Side-chain replacements in a minibinder against Vibrio vulnificus ZapC

The target, cell division protein ZapC: MLKPSDKWSWYFDKPSGRLMLDLGDRYLFQTNLSDKLLVDCAFSYNDFTVDDASAFQTFKECLSSLDLSEYRRDELTLYCVAAKRFHKPVQPKSWFFHSTGSDYQPSEGELVQLQNGLNQGLFIVLEAGDNASLVSCVELEGFMLSGSKSLSYGEAIKVMHDRMSTAARMNTLMPMALVG

The starting binder, 65 residues long: MLPKKVKVKLVPEVRRILREANIEVKDKEWLEVPRSQFKSAPNFSFFVFYLLAEGFEIELEFEEQ

Predicted complex (target, then binder):
Amino acid sequence: MLKPSDKWSWYFDKPSGRLMLDLGDRYLFQTNLSDKLLVDCAFSYNDFTVDDASAFQTFKECLSSLDLSEYRRDELTLYCVAAKRFHKPVQPKSWFFHSTGSDYQPSEGELVQLQNGLNQGLFIVLEAGDNASLVSCVELEGFMLSGSKSLSYGEAIKVMHDRMSTAARMNTLMPMALVG
Amino acid sequence: MLPKKVKVKLVPEVRRILREANIEVKDKEWLEVPRSQFKSAPNFSFFVFYLLAEGFEIELEFEEQ
Repeated sequence: MLKPSDKWSWYFDKPSGRLMLDLGDRYLFQTNLSDKLLVDCAFSYNDFTVDDASAFQTFKECLSSLDLSEYRRDELTLYCVAAKRFHKPVQPKSWFFHSTGSDYQPSEGELVQLQNGLNQGLFIVLEAGDNASLVSCVELEGFMLSGSKSLSYGEAIKVMHDRMSTAARMNTLMPMALVG
Repeated sequence: MLPKKVKVKLVPEVRRILREANIEVKDKEWLEVPRSQFKSAPNFSFFVFYLLAEGFEIELEFEEQ
């Protein structure tokens, strides 16, 4: 079980073009965030802060309801912490997802469902805005956006709230409703 | 820099982790796992990190520059 440490730090690795987490003692974790996805401060050295450790604990607790091994949960949690802190502001890419036909306001750390004509899957909310949220794919097999594009486990995308529904609602015996 | 491979002692938990990662586990005491067997560098780097952080027995091999 991973425990964040005050020896941890973030840095940008020019050769790989990715944000790295330096864990101390030569232990390096390469995140899934490339330069095109990073805020300006990500290119400087950054301490792993108390806020990062708090986010780690919060996301890990939020992911506890998923049928994930501790290994996978810790991996996903680190992807979430990195994206929450360093993912740059982006426009929503909601056209990949079907509308639910309802009004919805998720909270950070909440599990939501997204769907399209190809599949449906669960995402965790990393940052909730007024009309859209940055979310991360929690499906080990990923999520197909289109015939030619997909999200991998832990990848983030910004999506309008009218595409989302709560994961708790999707676990009920309610009729399957299609929105389009 | 990331290592190009990790050699890990196969105990039950490591065998479980390798199966989750779709890496073939052989009947050996030690297994060499090249970075290329993982879908991505992030996945491999987390594998190495997790093994070290949890105290599993490993040896790392880096590329010579």

The site combined a helical stretch of the target, including Y71, D74, E75 and L78, with strand residues L23, Y27, F29 and Q30 and loop residues L2, W8 and S69. The binder's second helix made most of the contacts, setting F46 and F49 against largely hydrophobic surface, while its first helix reached target S69, Y71 and R72. All structures and binding effects described here were computed, and none was measured. Each mutant was compared with the parent sequence, meaning the best design up to that point.

1. P42->A replaced a proline in the binder's second helix that rested against target Q30, T31 and Y79. Predicted affinity held, and the parent sequence was retained. Alanine only grazed those residues, which suggests that the proline's packing there contributed little.

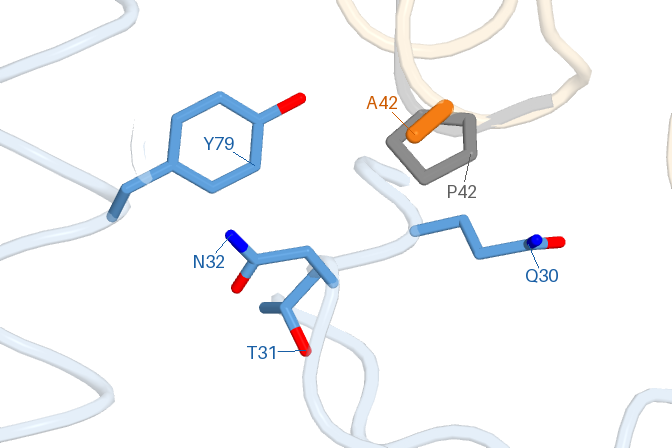
P42->A beside target Q30, T31, N32 and Y79, with the old side chain in gray, the new one in orange and target residues in blue. Throughout, dashed lines are the polar contacts of just the one model drawn; a bond that most other predictions lack is treated as absent in the text.

2. A21->R lengthened a first-helix residue that had only brushed target R72. Predicted binding was unaffected, and the replacement was not kept. Arginine lay against target S69, but the binder shifted, and its E20 lost hydrogen bonds to target S69 and R72. The gains and losses may have cancelled.

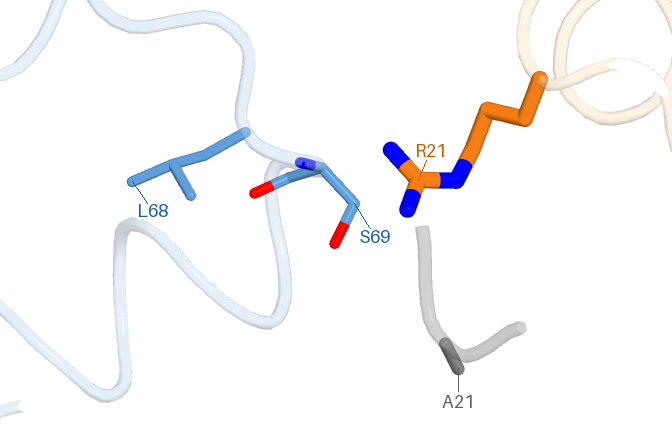
A21->R near target L68 and S69, with the old binder superimposed on the new pose.

3. V14->I enlarged a first-helix residue that had no lasting contact with the target. Carrying it, the binder was predicted to bind slightly better, and this mutant became the parent sequence. Isoleucine did not engage the target either, so the contacts do not explain the gain. Better packing or helix stability within the binder is one possibility.

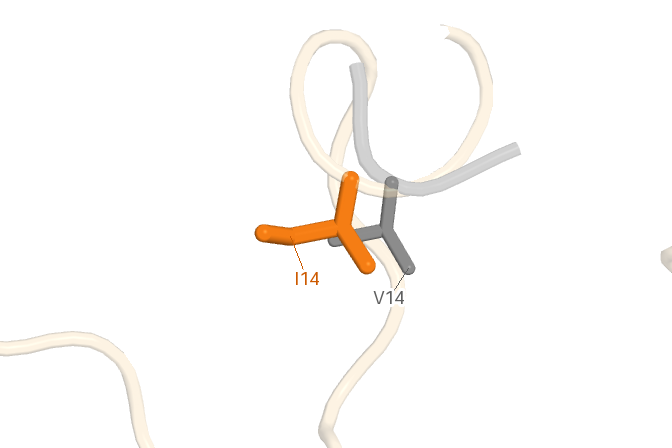
V14->I, with no target residue near enough to be shown.

4. E20->L removed a first-helix glutamate that hydrogen-bonded to target S69 and lay against R72. Introduced into the binder, it compromised predicted affinity and was dropped. Leucine still touched target S69 and made a backbone hydrogen bond with R72, but the bond to S69 was gone. This part of the target probably prefers a polar partner.

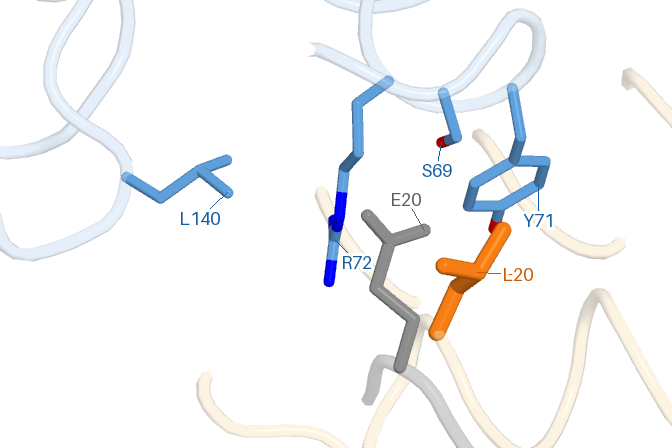
E20->L among target S69, Y71, R72 and L140.

5. F49->Y added a hydroxyl to a second-helix ring nestled among target L2, W8, L21, L23 and F29. The replacement helped predicted binding and was carried forward. Tyrosine packed against target L2, W8, L23 and Y27 and hydrogen-bonded to W8. The binder also shifted: its R16 gained a salt bridge to target D67 and a hydrogen bond to the L68 backbone, while binder N43 lost its bond to target E75. The gain may reflect both the satisfied hydroxyl and the new first-helix contacts.

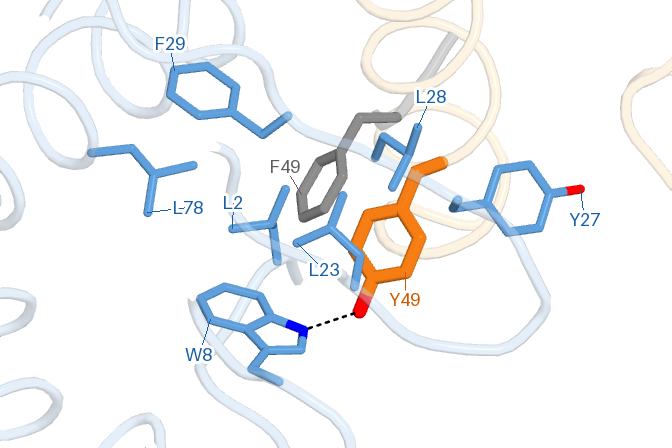
F49->Y surrounded by target L2, W8, L23, Y27 and F29.

6. R16->K + Y50->W altered both helices. Binder R16 had engaged target D67, L68 and S69, while binder Y50 touched target L2, E70 and Y71 and bonded to the Y71 backbone. Relative to the parent sequence, the pair seemed to leave modelled complex formation unaffected, and it was not adopted. Lysine kept the salt bridge without the bond to target L68, and tryptophan exchanged the backbone bond for one to target D74. Preserving a positive charge and an aromatic ring may have been enough.

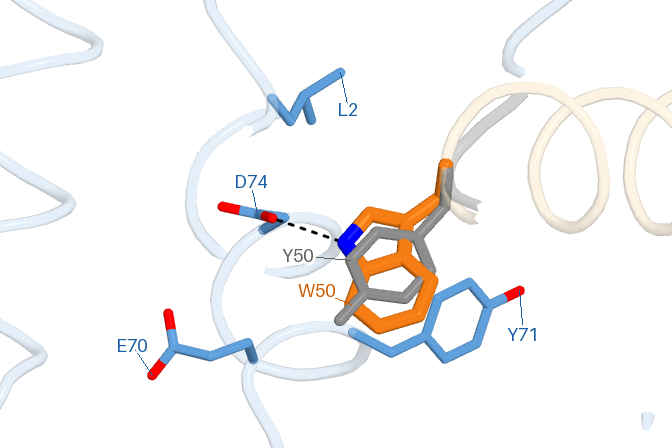
Y50->W beside target L2, E70, Y71 and D74.

7. E20->L + F47->V replaced the glutamate that bonded to target S69 and touched R72 and L140, along with a second-helix ring lying on target Y71. As a result, predicted affinity fell sharply, and the mutant was discarded. Valine still reached target Y71, but leucine now lay against target G180, and binder R16 lost its hold on target D67 and L68. The first helix appears to have lost its polar anchoring, although the cost cannot be divided between the two replacements.

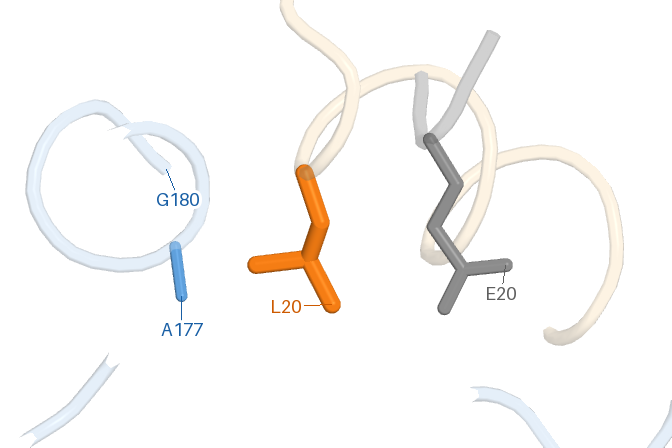
E20->L near target A177 and G180, with the old binder superimposed on the new pose.

8. A21->L put a larger hydrophobic group in place of the alanine that skimmed target R72. Predicted binding was essentially unchanged, so the parent sequence stood. Leucine reached target Y71, while binder Y49 lost its packing against target W8. With arginine also neutral here, position 21 seemed to be a tolerant edge of the interface.

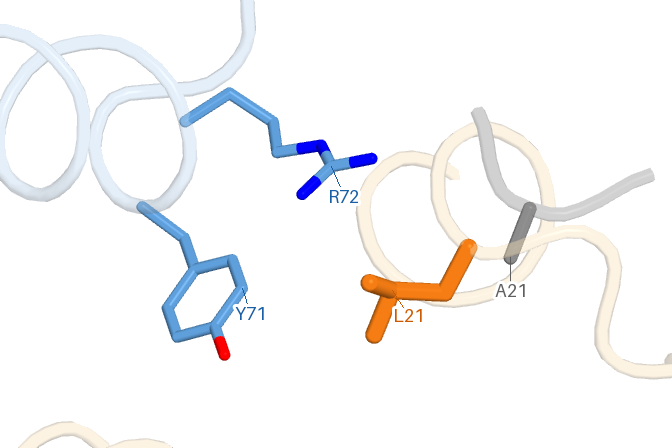
A21->L next to target Y71 and R72.

9. R16->K + A53->E changed the arginine paired with target D67 and a second-helix alanine that touched target L2 and shared a backbone hydrogen bond with target M1. Carrying both, the binder was predicted to bind like the parent sequence, and neither was kept. Lysine again preserved the salt bridge. Glutamate stayed against target L2 without the backbone bond, but binder E54 gained a bond to the target M1 backbone, perhaps compensating.

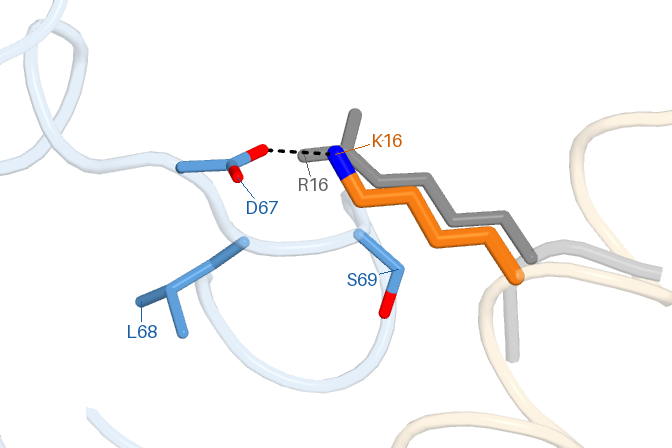
R16->K facing target D67, L68 and S69.

10. M1->D + Y50->W replaced the binder's first residue, which scarcely reached target R26, and the tyrosine lying against target L2, E70 and Y71. Introduced together, they conserved predicted affinity and were not carried forward. Aspartate formed a salt bridge with target R26, and tryptophan again bonded to target D74. A salt bridge at a flexible, solvated chain end often yields little, which may have been the case here.

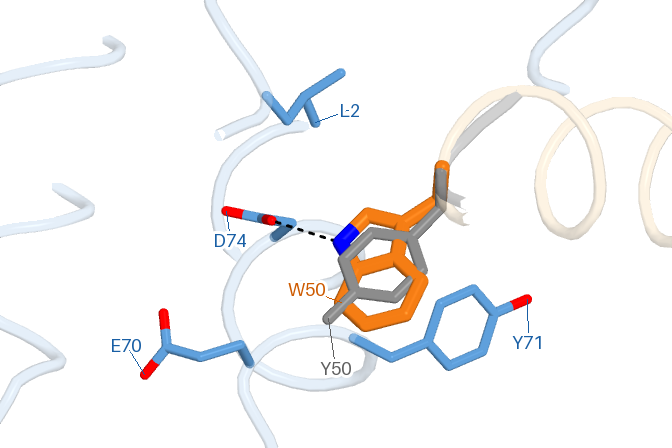
Y50->W with target L2, E70, Y71 and D74 around it.

11. P42->D put a charge in place of the proline, which by now rested on target M20, L28 and Q30. The replacement hurt predicted binding and was rejected. Of those partners, aspartate kept only M20. Since alanine had been tolerated, albeit in the earlier pose, the likely cost was placing a carboxylate beside hydrophobic surface, more than losing proline itself.

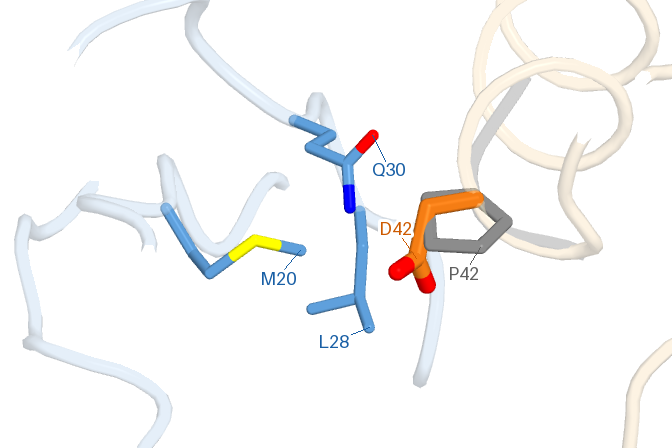
P42->D beside target M20, L28 and Q30.

12. P42->F + Y49->F exchanged the same proline for a bulky ring and removed the hydroxyl that bonded to target W8. Relative to the parent sequence, the pair seemed to disfavor modelled complex formation, and it was set aside. The binder shifted, with F42 lying against target R18, Q30, T31 and N32. Binder F49 regained its earlier contacts, and binder R16 let go of target D67 and L68. This reversal fits the idea that Y49 supported the newer pose, though F42 may also have contributed to the loss.

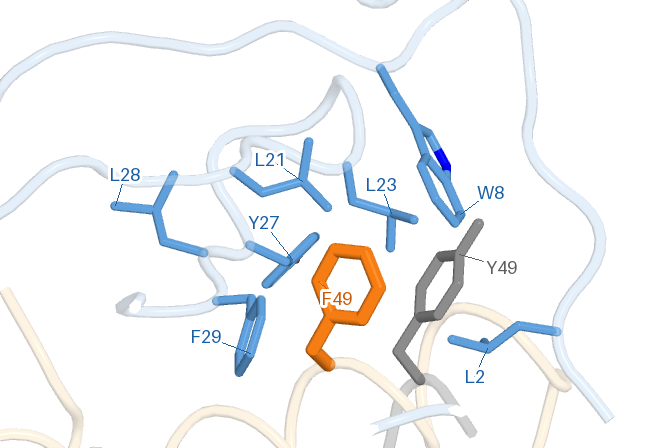
Y49->F among target L2, W8, L21, L23 and F29.

13. M1->Y placed an aromatic ring at the binder's first position, where methionine had only glanced off target R26. Predicted affinity held, and the parent sequence remained. Tyrosine made equally faint contact, suggesting that this terminus contributed little to the interface.

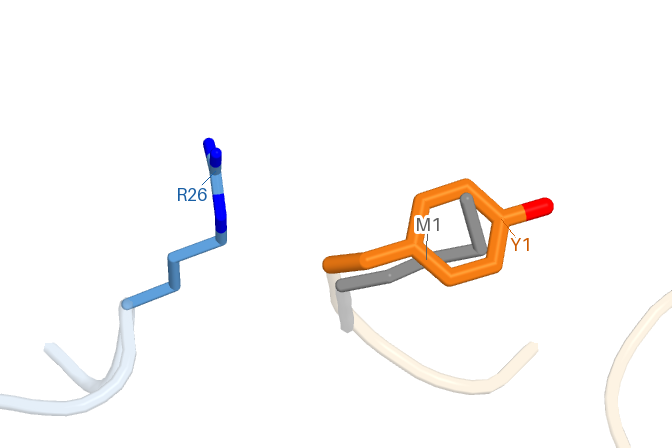
M1->Y near target R26.

14. E20->I substituted a branched hydrophobic residue for the glutamate that bonded to both the side chain and the backbone of target S69. Predicted binding suffered, and glutamate was retained. Isoleucine found no stable partner on the target, and binder R16 lost its contacts with target L68. As with leucine, the probable cause was a side chain unable to accept hydrogen bonds.

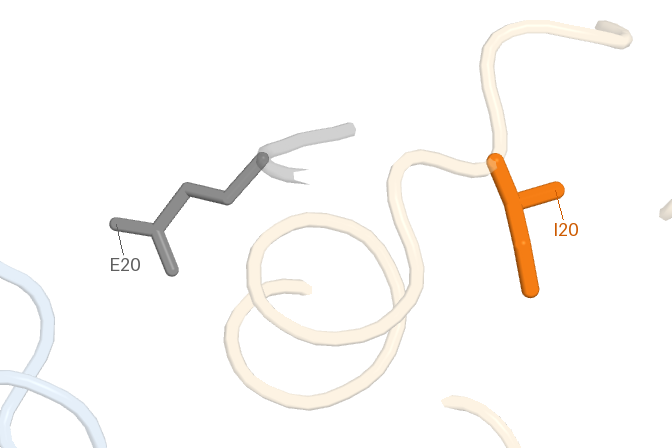
E20->I, with the old binder superimposed on the new pose and no target residue near enough to be shown.

15. S45->M + E54->Y changed two second-helix residues. Serine had bonded to the target L28 backbone, while glutamate touched target M1, bonded to the L2 backbone and sat near the like charge of D74. Carrying the pair, the binder was predicted to bind slightly better, and this mutant became the parent sequence. Methionine lay against target Y27, and tyrosine packed against target M1, L2 and E70 while hydrogen-bonding to K60 and D74. Relief of charge repulsion and added packing are both plausible reasons, and this mutant alone could not separate them.

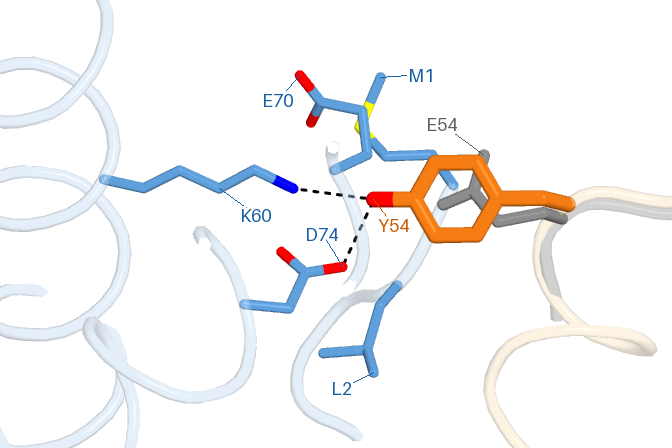
E54->Y among target M1, L2, K60, E70 and D74.

16. Y54->M replaced that tyrosine, which bridged target K60 and D74, with a flexible nonpolar chain. Introduced into the binder, it severely compromised predicted affinity, so tyrosine stayed. Methionine still touched target M1 and L2 but lost E70 and the hydrogen bonds, and binder A53 lost its backbone bond to target M1. This single replacement suggests that the ring and its hydroxyl mattered greatly in this parent sequence.

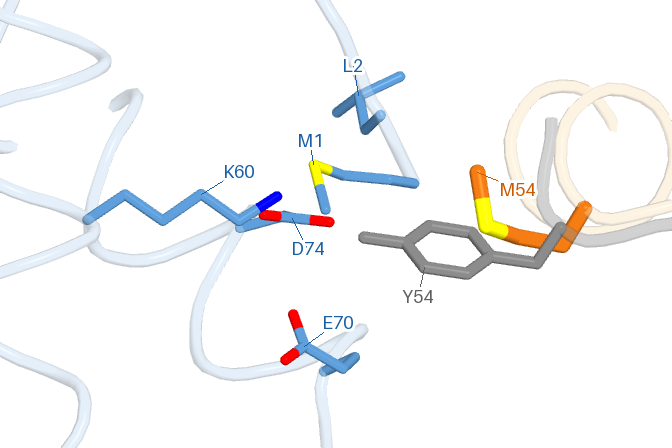
Y54->M among target M1, L2, K60, E70 and D74.

17. Y50->W, now made alone, enlarged the ring resting on target E70 and Y71. It neither helped nor hurt predicted binding and was not kept. Tryptophan retained those contacts and bonded to target D74, while binder E13 and R16 lost hydrogen bonds to the target backbone. In keeping with the earlier paired mutants, either ring seemed to serve.

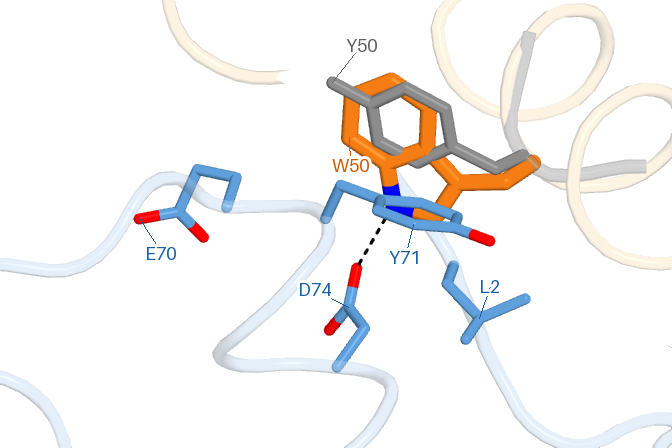
Y50->W alongside target L2, E70, Y71 and D74.

The best design overall was mutant 15, which carried V14->I + S45->M + F49->Y + E54->Y. It was predicted to bind far better than the starting binder, and its interface was modelled with confidence.

Its sequence: MLPKKVKVKLVPEIRRILREANIEVKDKEWLEVPRSQFKSAPNFMFFVYYLLAYGFEIELEFEEQ

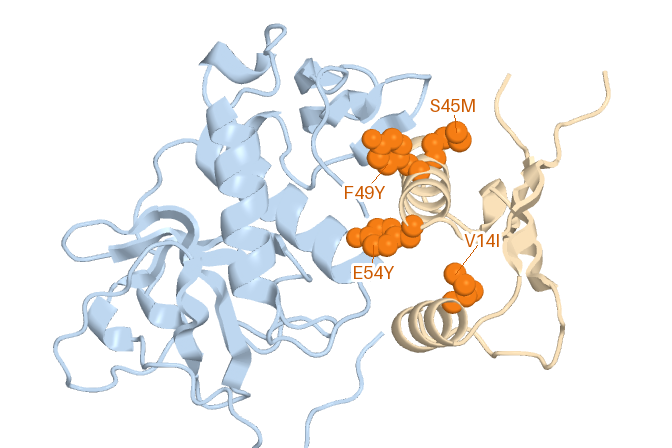
The whole final complex, with the target in pale blue, the binder in pale orange and the side chains that differ from the start as orange spheres.

Against ZapC, the predictions favor a second helix rich in aromatic residues. Binder F46, which was never varied, sat among target L2, L23, F29, Y71, E75 and L78, with binder I17 and F47 also covering target Y71. Tyrosine is favored at binder positions 49 and 54, where the ring can pack while the hydroxyl finds a partner: target W8 for the former, and target K60 and D74 for the latter. Position 50 accepts tyrosine or tryptophan.

On the first helix, the predictions favor polar contacts with the target's D67 to S69 loop. Glutamate suits position 20, and a positive residue at 16 pairs with target D67, with lysine tolerated in the paired mutants. Isoleucine at 14 offers a slight predicted gain without touching the target, whereas the separate value of methionine at 45 is unknown. Binder positions 1 and 21 appear permissive. The predictions argue against aliphatic residues at 20, aspartate at 42 and methionine at 54, and against giving up the hydroxyl at 49.